# Designing a nanobody against an Acinetobacter WYL domain-containing protein

The target is a WYL domain-containing protein from Acinetobacter, possibly a single domain of it: MNLRIGLVRKKKEIVLSVQHQAAEHFEQRQLFSEQKIMKKNDDGSLIISSRIAHQDQIKSLIRFWIPHVKVISPIELQQSVESDLKSYLEI

The starting nanobody, numbered sequentially along its chain, is: QVQLVESGGGLVQAGGSLRLSCAASGIIFSISQMAWYRQDPGKQRALVARIFDTGITEYDDSVKGRFTISRDNAKNTVHLQMNSLKPEDTAVYYCNADFWYEDDDYWGQGTQVTVSS

Predicted starting complex, target first:
Amino acid sequence: MNLRIGLVRKKKEIVLSVQHQAAEHFEQRQLFSEQKIMKKNDDGSLIISSRIAHQDQIKSLIRFWIPHVKVISPIELQQSVESDLKSYLEI
Amino acid sequence: QVQLVESGGGLVQAGGSLRLSCAASGIIFSISQMAWYRQDPGKQRALVARIFDTGITEYDDSVKGRFTISRDNAKNTVHLQMNSLKPEDTAVYYCNADFWYEDDDYWGQGTQVTVSS
């Protein structure tokens, strides 16, 4: 029996930077859940927000867009992504 | 133990200004996502403004250009500068702190803002 019927997962908001090379993809589609474009910079890059229900899955999506997407907030999420990349390079 | 203490609410005439303050203790403030919410009677709390740990801000459309959220990581405080106040801004305002590594967020007790015509 699934006991999740009374449970509501709290969504967390993150902020991402998107380099100009990938920006059009994000302008044309919602690639992250509840994606909003907060700002388009003069160089063509974007600042976007996303509300995340499944925090354990977000790093896989961020890694798909490396090096064109970085986490601006929260800093701890970006540090976690960087740590994973450093560990991978040491294989 | 986390505490968020709001101050700066009160009664003000339409067109006036108020500055809300929230003092935080018991948290690592520099990595927090801080926000102000409002609550009208019988309604759920609604986001007014958010400031991320890196200083990026987000506003509800109804307050853009009138309200400014800011943070002072040295003093563990977040502020809401409320300019050009309207009677519709009347509500209880709550300070909120949220963290990536925690499921629950934290709330202050609220401060009343009343804007008279």

Every structure and binding effect described here is predicted by computation, not measured.

## CDR2 at positions 52 and 53

What happens when the binder takes F52→R and D53→Q together?

The variant scores far below the starting design. Originally, the binder's F52 rests against the target's E13, V15 and S73, while its D53 lies against P74 and I75 and hydrogen-bonds to S73 and the I75 backbone. With two long, flexible polar side chains in their place, no reliable binding pose emerges. This trial cannot separate the two mutations.

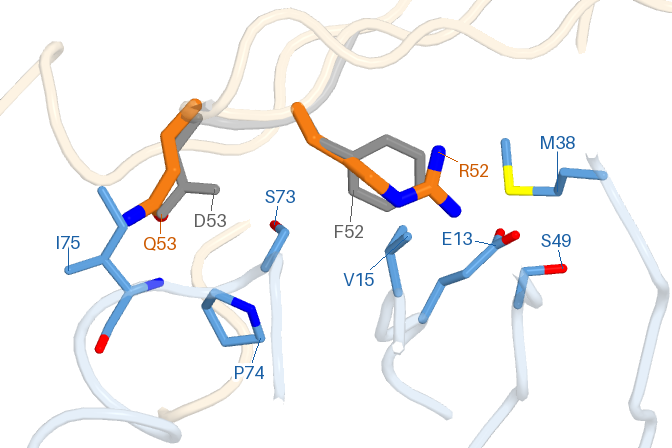
F52→R and D53→Q are laid onto the earlier pose near the target's E13, V15, S73, P74 and I75, with old side chains gray, new ones orange and target residues blue. In every panel, a dashed line is a polar contact in that particular model; some don't hold up in repeat predictions, and the text doesn't count them.

How does the binder fare with D53→Y alone?

It also falls far below the start, and its placement on the target is again uncertain. Aspartate offers a compact pair of hydrogen-bond acceptors to the target's S73 and I75 backbone. A bulky tyrosine probably cannot reproduce that close polar fit.

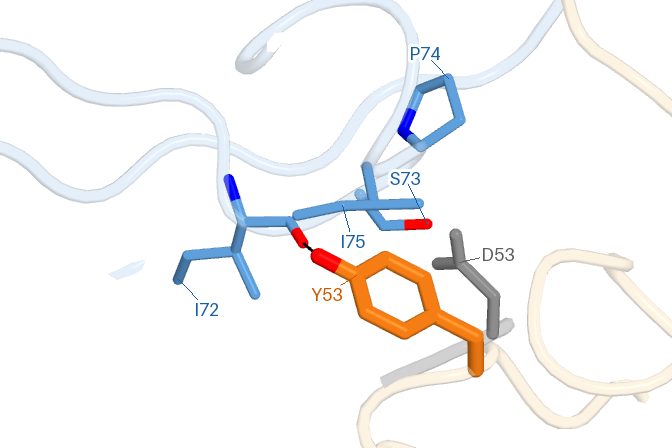
D53→Y is shown with the target's I72, S73, P74 and I75.

## Positions across the three loops

What does D103→G do in the binder's CDR3?

It scores level with the start, which remains the running best. The aspartate only grazes the target's K10 and K12, and glycine keeps just a faint contact with K12. An acid near two lysines might look useful, but this one appears to contribute little.

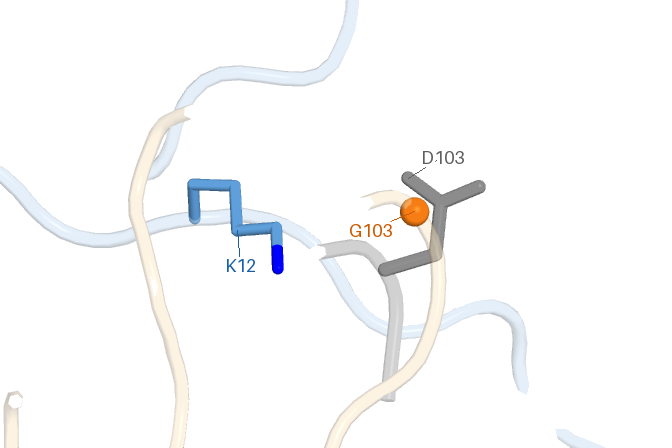
D103→G is shown with the target's K12.

What comes of I28→T in the binder's CDR1?

This trial scores above the start and becomes the running best. Neither isoleucine nor threonine makes lasting contact with the target. Elsewhere, the binder's R50 no longer sits close to the like-charged R51 of the target. A subtle shift of the loop or pose is possible, but the contacts at position 28 do not explain the gain.

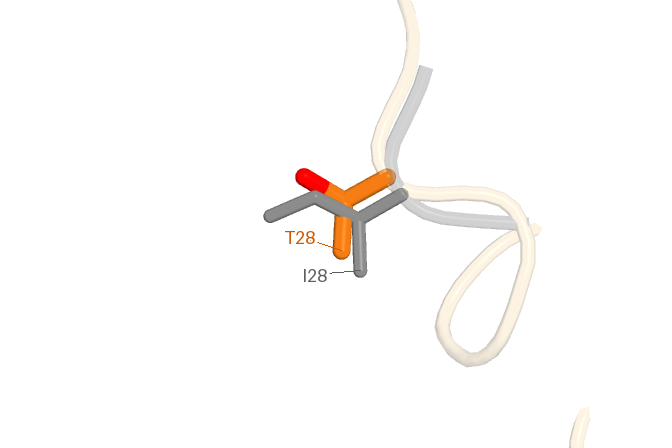
I28→T is shown with no target residue near enough to draw.

With T28 carried forward, what is the effect of F52→P?

The result is far below the running best. The binder gives up the ring that covers the target's E13, V15 and S73, and no dependable pose is found. Here position 52 changes alone, which suggests that the broad phenylalanine face matters. Proline may also distort the CDR2 backbone.

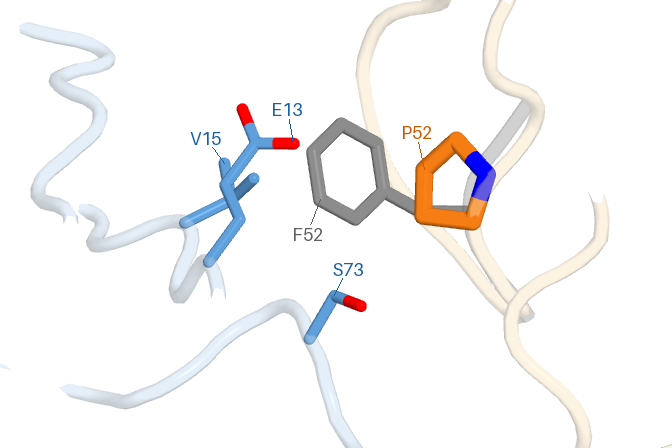
F52→P is shown with the target's E13, V15 and S73.

How does D103→I compare in the binder's CDR3?

It scores below the running best. The aspartate brushes the target's R9, K10 and K12, and isoleucine brushes only the lysines, while the binder's R50 gains some packing against the target's E13. Since glycine is tolerated, losing the charge is an unlikely explanation. A branched, oily side chain may be poorly suited to this polar edge, though such faint contacts leave the cause open.

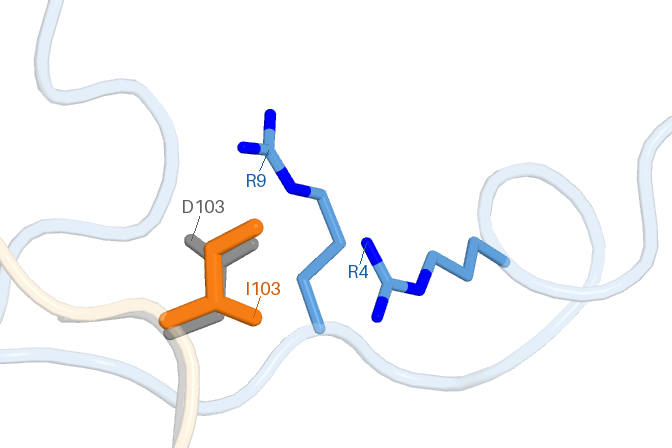
D103→I is shown with the target's R4 and R9.

## Around the target's E13, S73 and P74

What follows from reversing a charge in the binder's CDR2 with E58→K?

The design scores above the running best and takes its place. The old glutamate sits near the target's E13, one negative charge beside another. Lysine forms a salt bridge with E13, lies along E13 and M38, and hydrogen-bonds to S49. Turning repulsion into attraction plausibly outweighs the new closeness to the target's positive K36. The binder's Q33 also moves its hydrogen bond from the target's E13 backbone to S73.

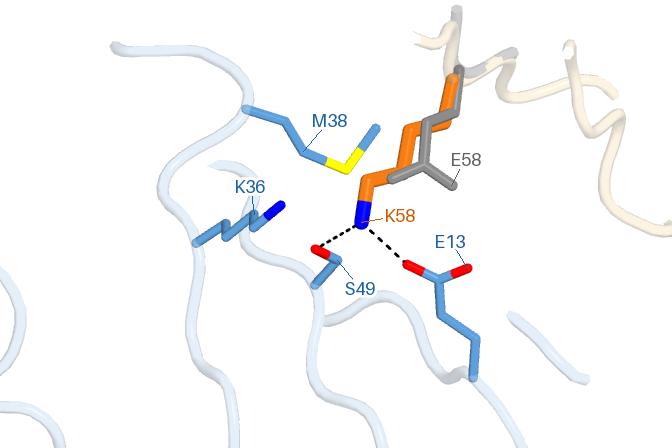
E58→K is shown with the target's E13, K36, M38 and S49.

On a binder now carrying T28 and K58, what do R50→H and W100→I do?

Together they score far below the running best. In CDR2, histidine loses the salt bridge that R50 makes with the target's E13 and finds no stable replacement. In CDR3, W100 spreads across the target's K12, I14, Q55, I58, P74 and L77. Isoleucine keeps K12, Q55 and P74 and makes a backbone hydrogen bond to Q55, but misses the hydrophobic I14, I58 and L77.

A few new contacts from the binder's Q33, F52 and T54 do not compensate. Either the lost charge pair or the less completely covered hydrophobic patch could account for the drop.

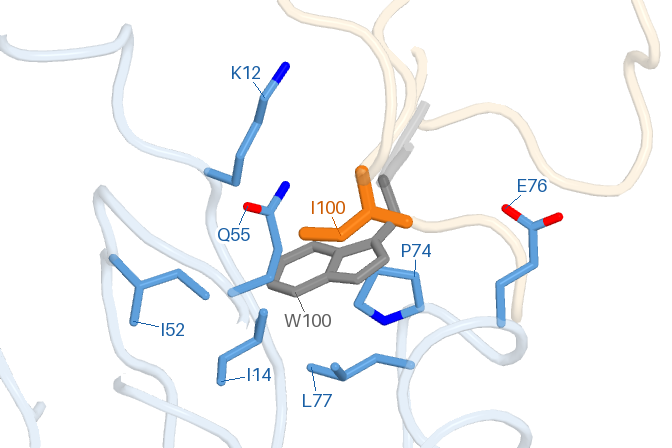
W100→I is shown with the target's K12, I14, I52, Q55, P74, E76 and L77.

Where does D53→S leave the binder?

It lands far below the running best. Serine only skims the target's S73 and I75, losing both of aspartate's hydrogen bonds and its packing against P74. The binder's Q33 returns from the target's S73 to the E13 backbone. With both a small and a large replacement faring badly on their own, this site seems to need aspartate's particular reach and hydrogen-bonding geometry.

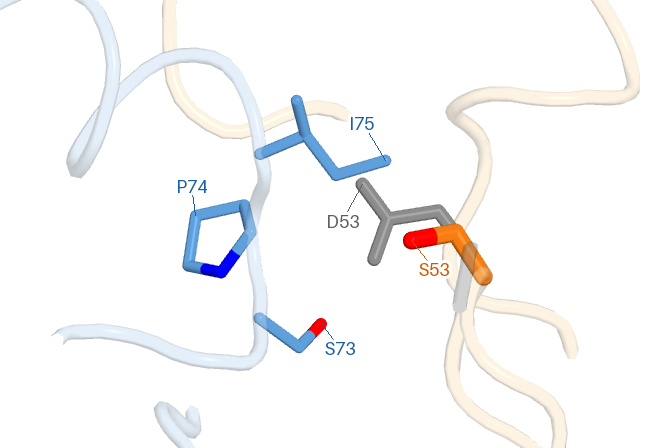
D53→S is shown with the target's S73, P74 and I75.

What if the binder receives two leucines, F52→L and F99→L?

The pair scores far below the running best. L52 still meets the target's V15 and S73 but no longer E13. The binder's I56 also loses the target's I72, and its Q33 again trades S73 for the E13 backbone. In CDR3, L99 preserves the backbone hydrogen bond to the target's K12.

The visible losses cluster around CDR2, consistent with a need for the ring at 52. However, F99 could be supporting the shape of its own loop, so the cost cannot be assigned to one mutation.

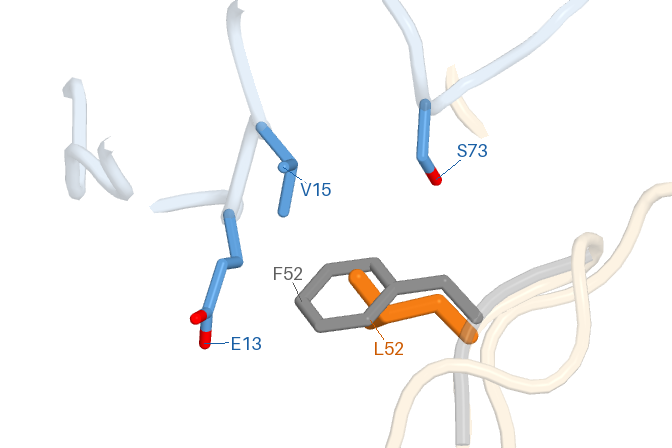
F52→L is shown with the target's E13, V15 and S73.

## The target's I72–E76 stretch and M38

How do I31→K in the binder's CDR1 and T54→A in its CDR2 work out?

They score above the running best, and both are carried forward. I31 is by now only marginally in touch with the target's E76, whereas lysine lies against it and forms a salt bridge. A54 keeps threonine's packing on the target's I72 and I75 and adds a backbone hydrogen bond to S73, while the binder's Q33 loses its own bond to S73.

A positive charge suits the glutamate, and a smaller side chain may let the CDR2 backbone settle closer. Neither mutation is tested alone, so the credit belongs to the pair.

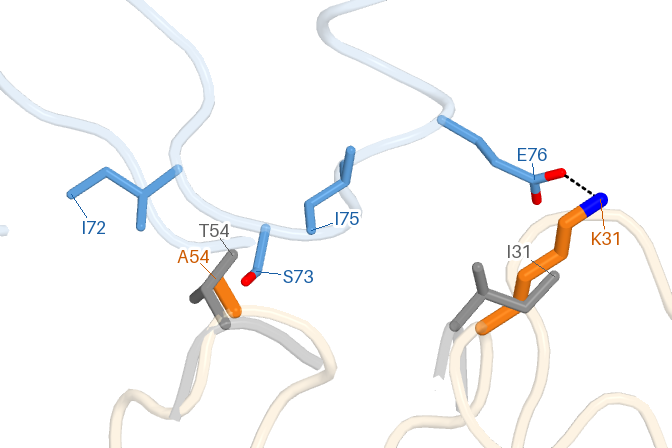
T54→A and I31→K are shown with the target's I72, S73, I75 and E76.

What difference does Y101→H make in the binder's CDR3?

It scores about even with the running best and is not kept. Tyrosine leans on the target's E76, which histidine scarcely reaches. The binder's W100 also loses a backbone hydrogen bond to the target's Q55 that the running best has. Neither contact appears decisive.

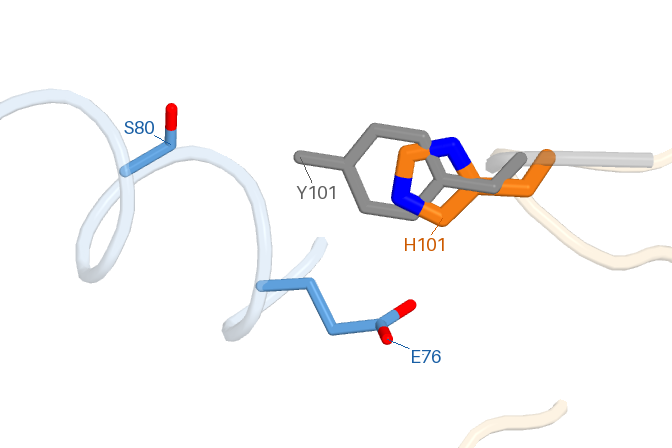
Y101→H is shown with the target's E76 and S80.

What about T57→V in the binder's CDR2?

The score is essentially unchanged, and threonine stays. These similarly shaped residues both make only glancing contact with the target's M38, so the hydroxyl seems dispensable. The binder's Q33 picks up packing against the target's P74 with no evident benefit.

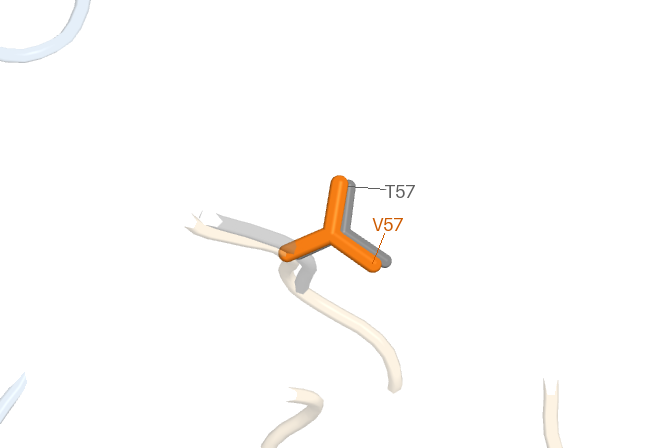
T57→V is shown with no target residue near enough to draw.

How does the binder respond to K31→H and A54→W?

It drops far below the running best. H31 still contacts the target's E76, but a hydrogen bond replaces the salt bridge. W54 lies on the target's I72 and I75 yet loses the backbone hydrogen bond to S73. Two other hydrogen bonds vanish, from the binder's K58 to the target's S49 and from the binder's W100 backbone to the target's Q55.

These scattered losses suggest that the large tryptophan nudges the binder out of position, although the weaker charge at 31 may share responsibility.

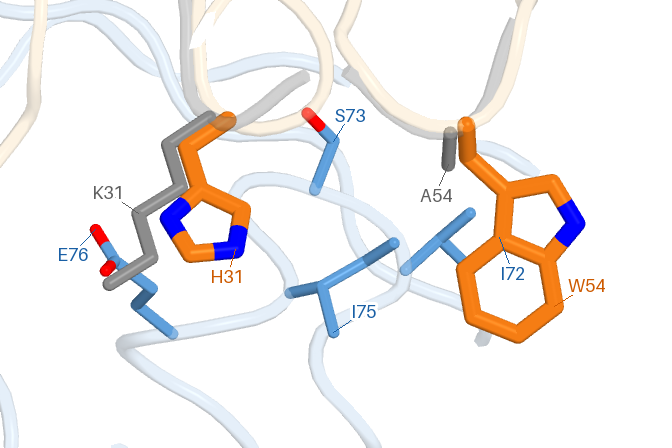
A54→W and K31→H are shown with the target's I72, S73, I75 and E76.

What is the result of Y101→S in the binder?

It scores on a par with the running best, which stands. Serine exchanges the ring's packing for a hydrogen bond to the target's E76, and the binder's K31 loses both its packing and its salt bridge there. The new bond may offset those losses, or the K31 salt bridge may be worth less than it looks.

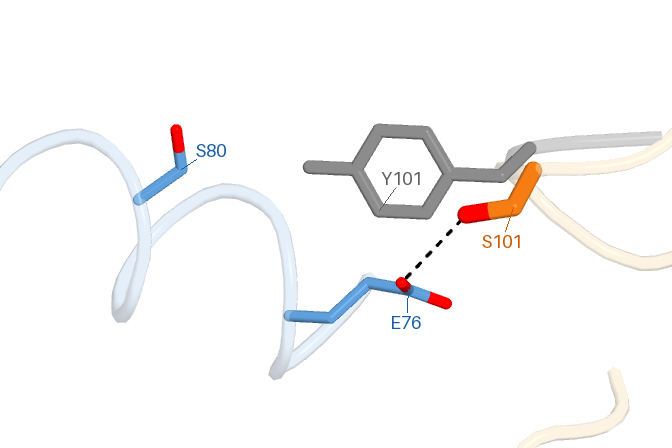
Y101→S is shown with the target's E76 and S80.

What happens when the binder combines T57→R with Y101→F?

The variant scores neither clearly above nor below the running best, and neither mutation is kept. R57, like threonine, hardly engages the target's M38. F101 rests on the target's E76 as tyrosine does, and the binder's Q33 again gains contact with the target's P74. This agrees with the tolerance already seen at both positions.

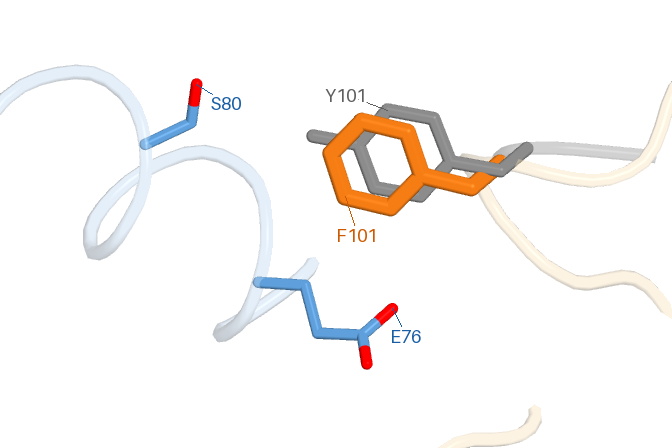
Y101→F is shown with the target's E76 and S80.

## The resulting design

The best design overall carries I28→T, I31→K, T54→A and E58→K. It scores far above the start, and its interface is predicted with confidence.

Its sequence is: QVQLVESGGGLVQAGGSLRLSCAASGITFSKSQMAWYRQDPGKQRALVARIFDAGITKYDDSVKGRFTISRDNAKNTVHLQMNSLKPEDTAVYYCNADFWYEDDDYWGQGTQVTVSS

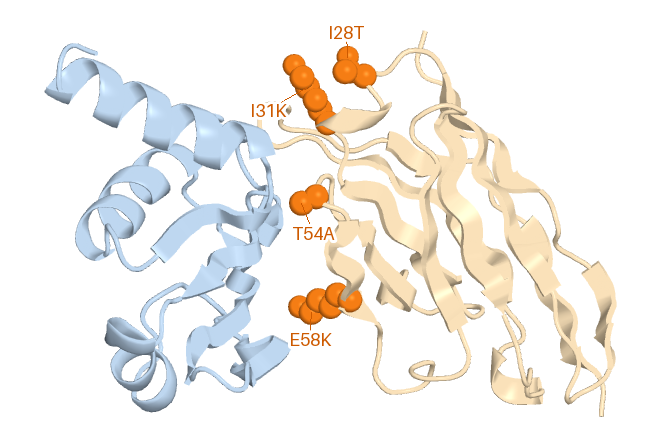
The whole final complex is shown with the target pale blue, the binder pale orange and the side chains that differ from the start as orange spheres.

## What the target wants from a binder

The predictions favor a CDR2 that fits closely against the target's E13, V15 and I72–I75. On the binder, that means an aromatic F52, a short hydrogen-bonding D53 and a hydrophobic I56, with a small residue at 54 as in the favored K31 and A54 pair. Positive charges suit the target's glutamates: R50 and K58 face E13 and, with less certain benefit, K31 faces E76.

In the modelled CDR3, the binder's large W100 covers the target's I14, I58, P74 and L77. The backbones of its F99 and E102 hydrogen-bond to the target's K12, while its acidic D98 and D105 pair with K12 and K10, respectively. These contacts persist in the best design, though none is tested in isolation.

Binder positions 57 and 101 tolerate every substitution tried, and threonine is preferred to isoleucine at 28 for reasons that remain unclear. The predictions argue against replacing F52 or D53, placing an acid at 58 or putting isoleucine at 103. On the evidence of paired mutations only, they also discourage bulk at 54 and giving up R50 or W100.